The surface covered by this binder was a patch of helices, with an adjoining strand and loops, on a MerR family transcriptional regulator from Eubacteriales. It offered a mix of basic side chains, exposed tyrosines and a glutamate.

The target sequence was: MYKIGQFSILCRTPIKTLRYYDEINLLKPEKVDECTNYRLYTTNQLIQIHYINSLRQIGFSIKDIKSIMSGHDVGLILNSKKSELQKELIEINNKLSKLNFILDEKEEKVLMEYQAVIKNTPECIVYSKKMILPNGSSP

The starting design, a minibinder of 91 residues, was: MSVEEILEETARRYGRRLHEASKEIGKDLSEDSNEYVDRFIEVADALVKLGMAEIIARAGPPPELYDSLDDRLFSLVYRYAKKLGEEEAAQ

In silico complex, binder last:
């Protein structure tokens, strides 16, 4: 068995977080030593805390993690989070598409201003083809 | 004043501070969110550290109980903050 300090190092979880998990009944120590009052954790609880940490990293709420750890509505909660993340991915892609359109518009405006300068300055020398027509368009 | 009495009195004061801080965090963040939980844990830990320093300054370091004393203080601080929140919700 491990004291909370050793367990914290082994599972890379701050002691303050482990204390909170105990108070909210998410992960309770296997026992509290009656003589010393030390919280004692087992090697098997390393599996539990690694799972909890993974679920938090994905973005599950503590309420949902408690339900998953107790086996309640696991499939429903996991699939709901998957749908949530898929919607966020679509939204991020939409933002990127809007930004790419702005970037493409800026390049066209610069090109059009350059062409306007050429028309108004008959002896203007244009020696760079890369500045006239950007070919960057991908689906 | 005994260490136990200092512990209890200290826990009540820092429990009240944690409760007030939890309300401030809740203004911007849902209590179900990971951001709220992380913020709450950070504040609770900071308050317990301050409370421990205060207990040690008043009572000296009790060598046999020290390893569990901050666990006890954390539990008491959290439970007092929770009790205050329940009392306010019942009003």
């Amino acid at each position: 068995m491990y004291k909370i300090g050793q367990f914290s190092i082994l599972c890379r979880t701050p002691i303050k977080t482990l204390r909170y998990y105990d108070e909210i009944n998410l992960l309770k120590p296997e026992k509290v030593d009656e003589c010393t009052n030390y919280r004692l954790y087992t090697t098997n609880q390393l599996i539990q805390i690694h799972y909890i940490n993974s679920l938090r990293q994905i973005g599950f709420s503590i309420k949902d993690i408690k339900s998953i750890m107790s086996g309640h509505d696991v499939g429903l909660i996991l699939n709901s989070k998957k749908s949530e993340l898929q919607k966020e991915l679509i939204e991020i892609n939409n933002k990127l598409s809007k930004l790419n359109f702005i970037l493409d518009e800026k390049e066209e405006k610069v090109l059009m201003e350059y062409q306007a300068v050429i028309k108004n300055t008959p002896e203007c020398i244009v020696y760079s083809k890369k500045m006239i027509l950007p070919n960057g368009s991908s689906p | 004043m005994s260490v136990e009495e200092i512990l209890e009195e200290t826990a009540r004061r820092y429990g009240r501070r944690l409760h007030e801080a939890s309300k401030e965090i809740g203004k911007d963040l849902s209590e179900d969110s990971n951001e709220y939980v992380d913020r709450f844990i950070e504040v609770a830990d900071a308050l317990v550290k301050l409370g421990m320093a205060e207990i040690i300054a008043r009572a000296g370091p009790p060598p046999e109980l020290y390893d569990s004393l901050d666990d006890r203080l954390f539990s008491l601080v959290y439970r007092y903050a929770k009790k205050l929140g329940e009392e306010e919700a019942a009003q």

Every structure and outcome here came from computation, and none was measured in a laboratory. The binder's second helix lay along the target's Lys16, Tyr20 and Arg56, and its third along Arg19, Glu23 and the strand from Asn37 to Arg39. Each round changed binder residues in the best design so far, which I'll call the template, and was judged against it.

Round one tried Tyr14Glu/Asp67Glu/Lys82Gln, and the modelled interaction got weaker. At position 67, in the third helix, glutamate hydrogen-bonded to the target's Tyr38 and rested against it, just as aspartate had. Positions 14 and 82 made no lasting contact with the target before or after, so the contacts left this loss unexplained.

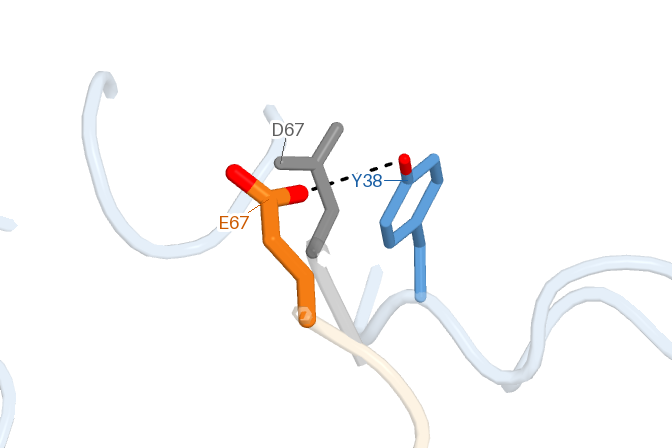
Asp67Glu beside the target's Tyr38, with the old side chain in gray, the new one in orange and target residues in blue. Only one of the repeated predictions is pictured each time, with dashes for its possible hydrogen bonds; some don't hold up in repeat predictions, and the text doesn't count them.

Round two made a single change in the third helix, Asp70Glu, and predicted affinity rose. Aspartate had formed a salt bridge with the target's Arg19. Glutamate kept the bridge and also lay against the arginine, so its extra methylene probably added useful contact, even though the binder's Lys49 now sat near that same positive charge. This design became the template.

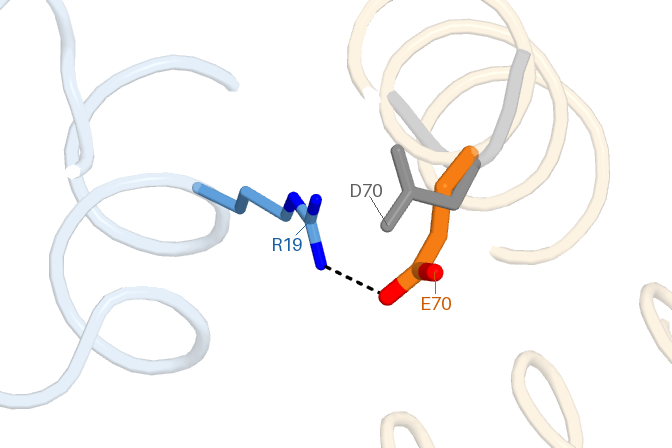
Asp70Glu and the target's Arg19.

Next came Phe40Val, in the second helix, which gave a poorer predicted binder. The phenylalanine ring had rested on the target's Tyr20, whereas valine made no steady contact. A short, branched side chain apparently could not span the gap.

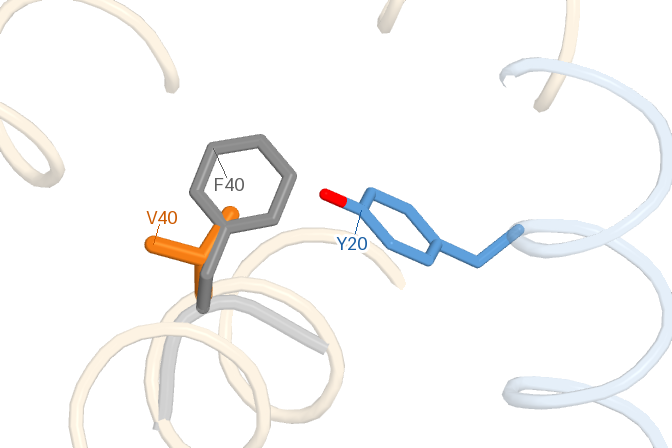
Phe40Val next to the target's Tyr20.

Round four combined Phe40Tyr/Glu42Arg/Glu70Gln, and predicted affinity fell sharply. No reliable bound arrangement emerged, so we can reason only from the old contacts. Glu42 and Glu70 had formed salt bridges with the target's Lys16 and Arg19; one charge was now reversed and the other removed, while the ring facing Tyr20 gained a hydroxyl. Any of these could have contributed.

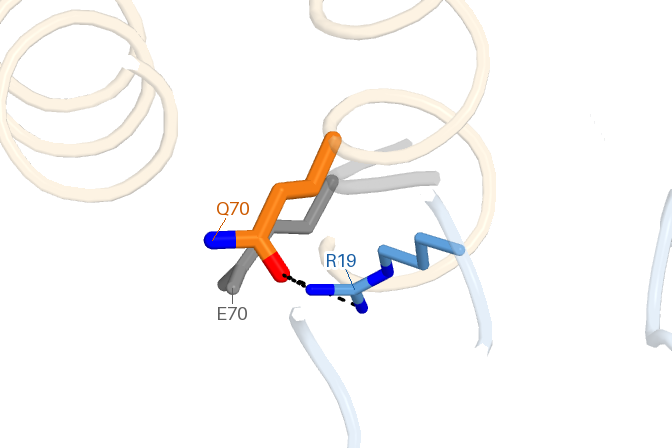
Glu70Gln with the target's Arg19.

With Ile41Thr, in round five, the modelled interaction became much weaker. From the second helix, isoleucine had nestled among the target's Lys16, Thr17 and Tyr20, but threonine reached only Tyr20. New backbone hydrogen bonds, from the binder's Asp32 to Ile62 and its Asn34 to Arg56, did not compensate. The site seemed to need more hydrocarbon than threonine could supply.

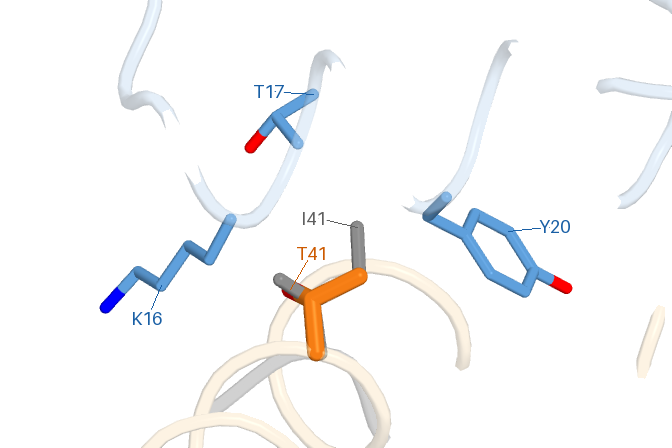
Ile41Thr among the target's Lys16, Thr17 and Tyr20.

Round six, Phe74Tyr, was expected to reduce affinity. In the third helix, phenylalanine had lain against the target's Arg19, Tyr20 and Glu23, and tyrosine lost the Tyr20 contact. The binder's Ser75 also gave up its hydrogen bond to Arg39, and Arg79 its salt bridge to Glu23, although Glu42 settled against Lys16. Perhaps making room for the hydroxyl displaced the ring and its neighbours.

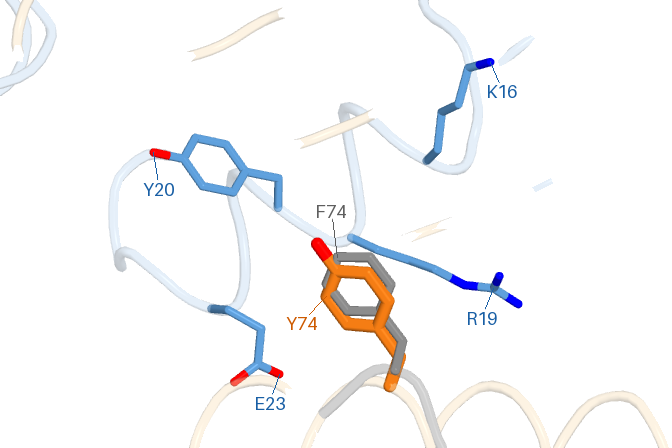
Phe74Tyr with the target's Lys16, Arg19, Tyr20 and Glu23.

The pair Asp38Glu/Phe74Tyr, in round seven, made a far poorer predicted binder. Tyrosine again missed the target's Tyr20. In the second helix, Glu38 preserved the salt bridge to the target's Arg56, but the nearby Asn34 lost a hydrogen bond to the backbone of the target's Phe60. Since the drop exceeded that for Phe74Tyr alone, the longer acid probably added a cost of its own.

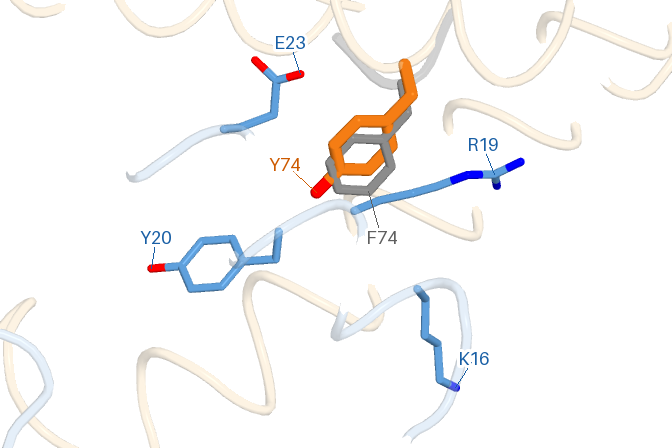
Phe74Tyr near the target's Lys16, Arg19, Tyr20 and Glu23.

In round eight, Asp67Trp/Phe74Asp lowered predicted affinity steeply, and the binder could not be placed with confidence. A bulky ring had replaced the small acid beside the target's Tyr38, and a charge had replaced the ring on Arg19, Tyr20 and Glu23. This round alone could not divide the cost between them.

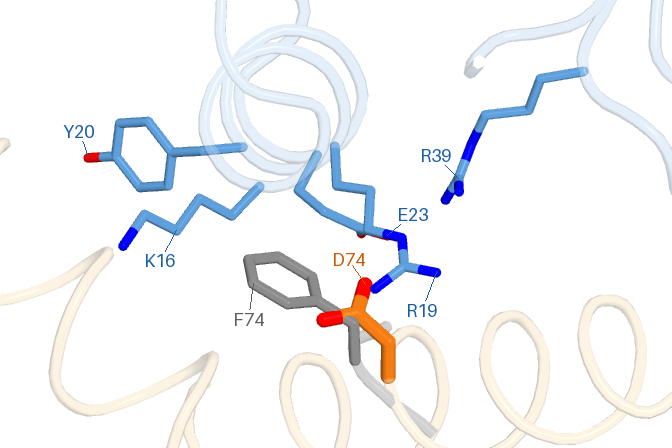
Phe74Asp amid the target's Lys16, Arg19, Tyr20, Glu23 and Arg39.

Round nine brought Phe40Ala/Ser68Arg/Asp71Thr, which was expected to reduce affinity greatly. Again the placement was uncertain. The changes removed the ring on the target's Tyr20, a serine that touched Asn37 and hydrogen-bonded to the Thr36 backbone, and an aspartate paired with Arg19 and Arg39. Losing the ring plausibly hurt, given the valine result, but no change was isolated.

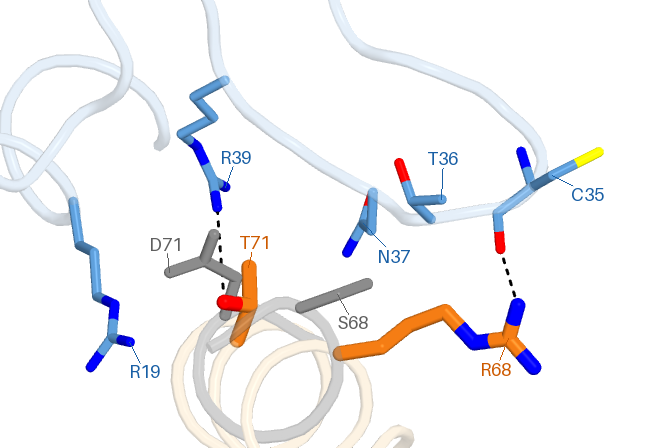
Ser68Arg and Asp71Thr with the target's Arg19, Thr36, Asn37 and Arg39.

Round ten tested Phe74Asp by itself, and the modelled interaction weakened greatly. Aspartate found a salt bridge with the target's Arg39, but it surrendered the ring's packing and put a negative charge close to Glu23. The binder's Asp71 stopped leaning on Arg39, and Arg79 lost its bridge to Glu23. A new ion pair seemed a poor trade for a nonpolar ring, and this change could have sufficed for the drop in round eight.

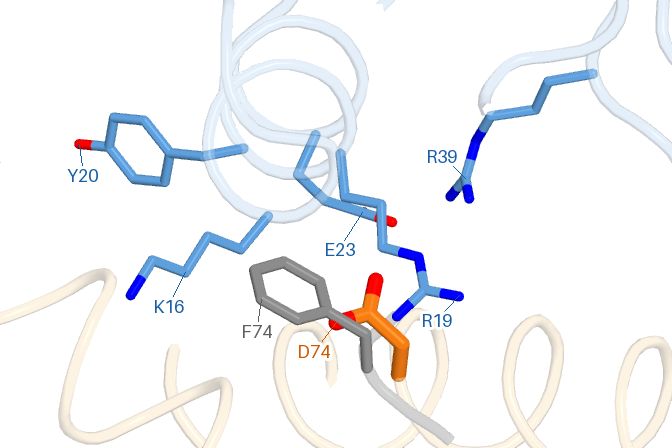
Phe74Asp with the target's Arg19, Tyr20, Glu23 and Arg39.

Predicted affinity fell with Ile41Leu/Ser68Ala/Ser75Thr in round eleven. Leucine touched the same target residues as isoleucine, yet the neighbouring Phe40 came off Tyr20. Ala68 traded the serine's contacts with Thr36 and Asn37 for one with Tyr38, and Thr75 kept the hydrogen bond to Arg39 but lost that to Glu23. Several small losses may have added up.

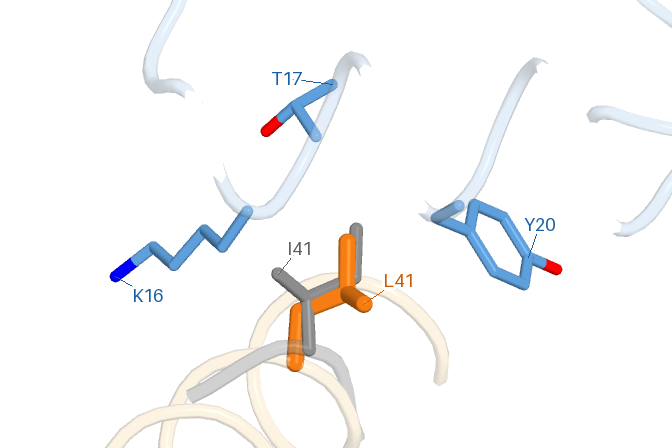
Ile41Leu against the target's Lys16, Thr17 and Tyr20.

Round twelve introduced Glu42Asp/Glu64Thr/Asp71Phe, and the result was a poorer predicted binder. Asp42 still paired with the target's Lys16, but position 64, in the third helix, lost a backbone hydrogen bond to Tyr38. Phe71 lay against Arg19, Asp22 and Arg39, with the salt bridges gone. Hydrogen bonds from the binder's Asn34 to Phe60 and Ser75 to Arg39 also vanished, and fresh contacts at Arg56 and Asn37 evidently did not cover the losses.

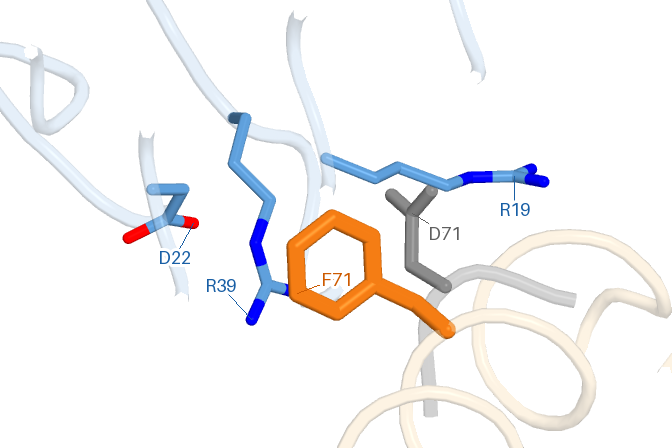
Asp71Phe with the target's Arg19, Asp22 and Arg39.

For Phe40Leu/Ser68Gln/Ser75Asn, round thirteen, the modelled interaction was far weaker, with no trustworthy complex to inspect. The aromatic partner of the target's Tyr20 was gone, and both serines had grown into amides, one facing Thr36 and Asn37, the other Glu23 and Arg39. Crowding was possible, though the cause stayed unresolved.

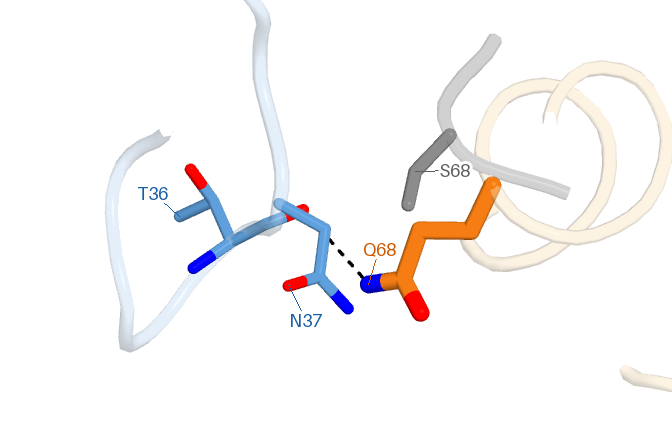
Ser68Gln beside the target's Thr36 and Asn37.

Round fourteen paired Asp67Glu/Ser68Pro in the third helix and was expected to enhance affinity. Glutamate kept contact with the target's Tyr38 and extended to Ile4. Proline gave up the hydrogen bond to Thr36 but fitted against both Asn37 and Tyr38, while the binder's Ser75 let go of Arg39. Broader packing around Tyr38 may have outweighed those lost bonds, though neither change was tested alone. Both were carried into the template.

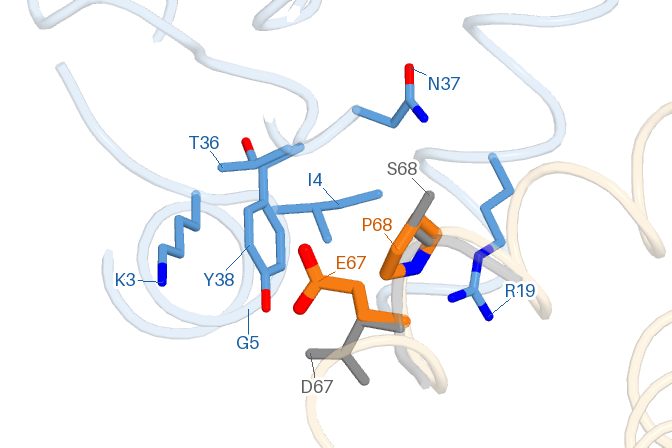
Asp67Glu/Ser68Pro with the target's Ile4, Thr36, Asn37 and Tyr38.

Then came Asp38Glu/Glu67Asp, in round fifteen, and predicted affinity declined. Glu38 again held the salt bridge to the target's Arg56. The shortened Asp67 lost Ile4 and only grazed Arg19 and Tyr38. That suggested reach mattered beside the proline, but Asp38Glu was already suspect from round seven and could have shared the cost.

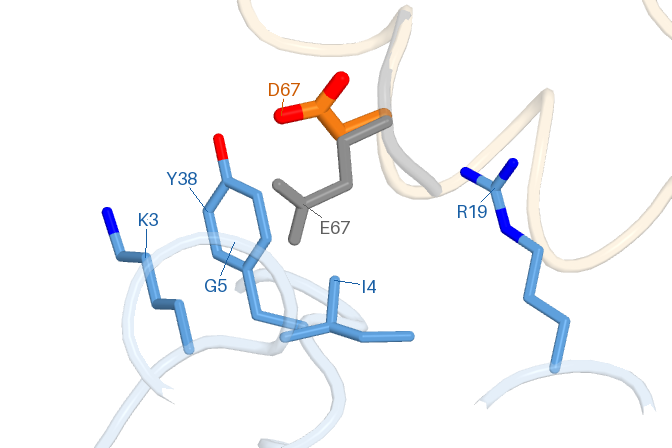
Glu67Asp near the target's Ile4, Arg19 and Tyr38.

In round sixteen, Ala53Arg/Asp71Thr/Tyr78Met made the modelled interaction stronger. Position 53, in the second helix, had no steady target contact in either form. Threonine replaced the aspartate's salt bridges with a hydrogen bond to the target's Arg19, and packed against Arg19 and Arg39. Further along the third helix, tyrosine had touched only Glu23, whereas flexible, nonpolar methionine reached Tyr20 too. All three changes entered the template.

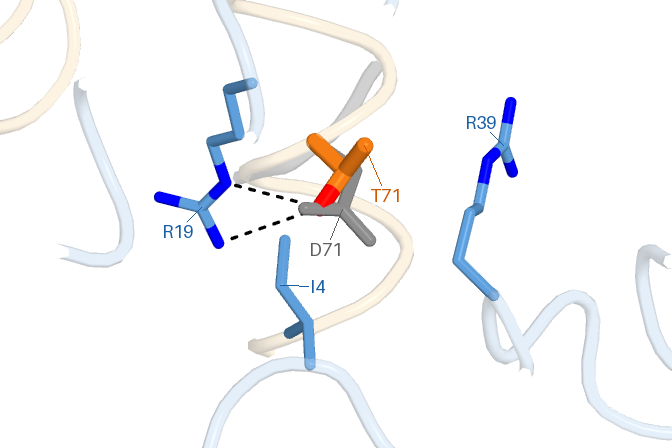
Asp71Thr with the target's Ile4, Arg19 and Arg39.

Round seventeen reversed one of them with Thr71Asp, and predicted affinity stayed about level. Salt bridges to the target's Arg19 and Arg39 returned in place of threonine's hydrogen bond and its packing on Arg19, apparently an even exchange. The previous gain therefore probably came from Met78, Arg53 or both, with methionine offering the visible explanation. The template kept its threonine.

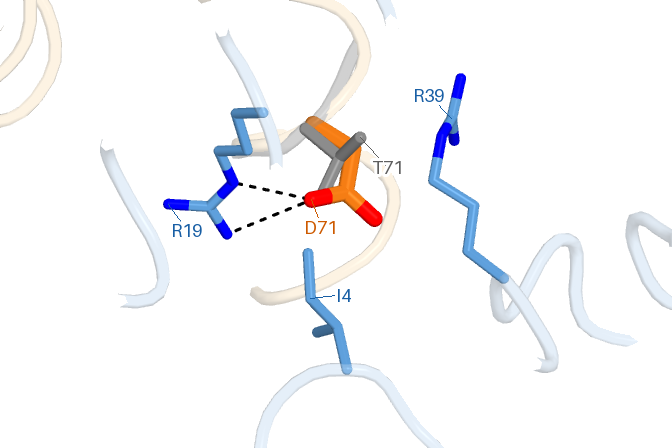
Thr71Asp with the target's Ile4, Arg19 and Arg39.

The best design overall was thus the one from round sixteen, carrying Ala53Arg/Asp67Glu/Ser68Pro/Asp70Glu/Asp71Thr/Tyr78Met. It was a far better predicted binder than the starting design, and its interface was modelled with confidence.

Its sequence was: MSVEEILEETARRYGRRLHEASKEIGKDLSEDSNEYVDRFIEVADALVKLGMREIIARAGPPPELYEPLETRLFSLVMRYAKKLGEEEAAQ

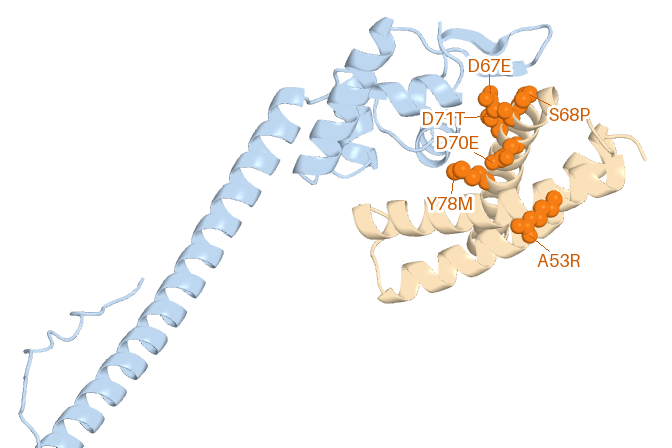
The whole final complex, with the target in pale blue, the binder in pale orange and side chains that differ from the start as orange spheres.

So what did this target want? The predictions favored nonpolar cover for its Tyr20, supplied by the binder's Val37, Phe40, Ile41, Phe74 and Met78. The firmest evidence supported phenylalanine at 40 and 74 and isoleucine at 41, where single changes to smaller or more polar side chains all lowered predicted affinity.

Around that core, they favored acids facing the target's basic residues: Asp38 at Arg56, Glu42 at Lys16 and Glu70 at Arg19. Length seemed to matter, with glutamate preferred at 70 and aspartate probably at 38. Glu67 and Pro68 together suited the patch of Ile4, Asn37 and Tyr38, while position 71 accepted threonine or aspartate about equally. Asn34 held the target near Arg56 and Phe60, and Ser75 and Arg79 engaged Glu23, though none of these was changed alone.

The things to avoid, by these predictions, were trimming the side chains around Tyr20, adding a hydroxyl at 74 and, especially, putting an acid there beside the target's Glu23.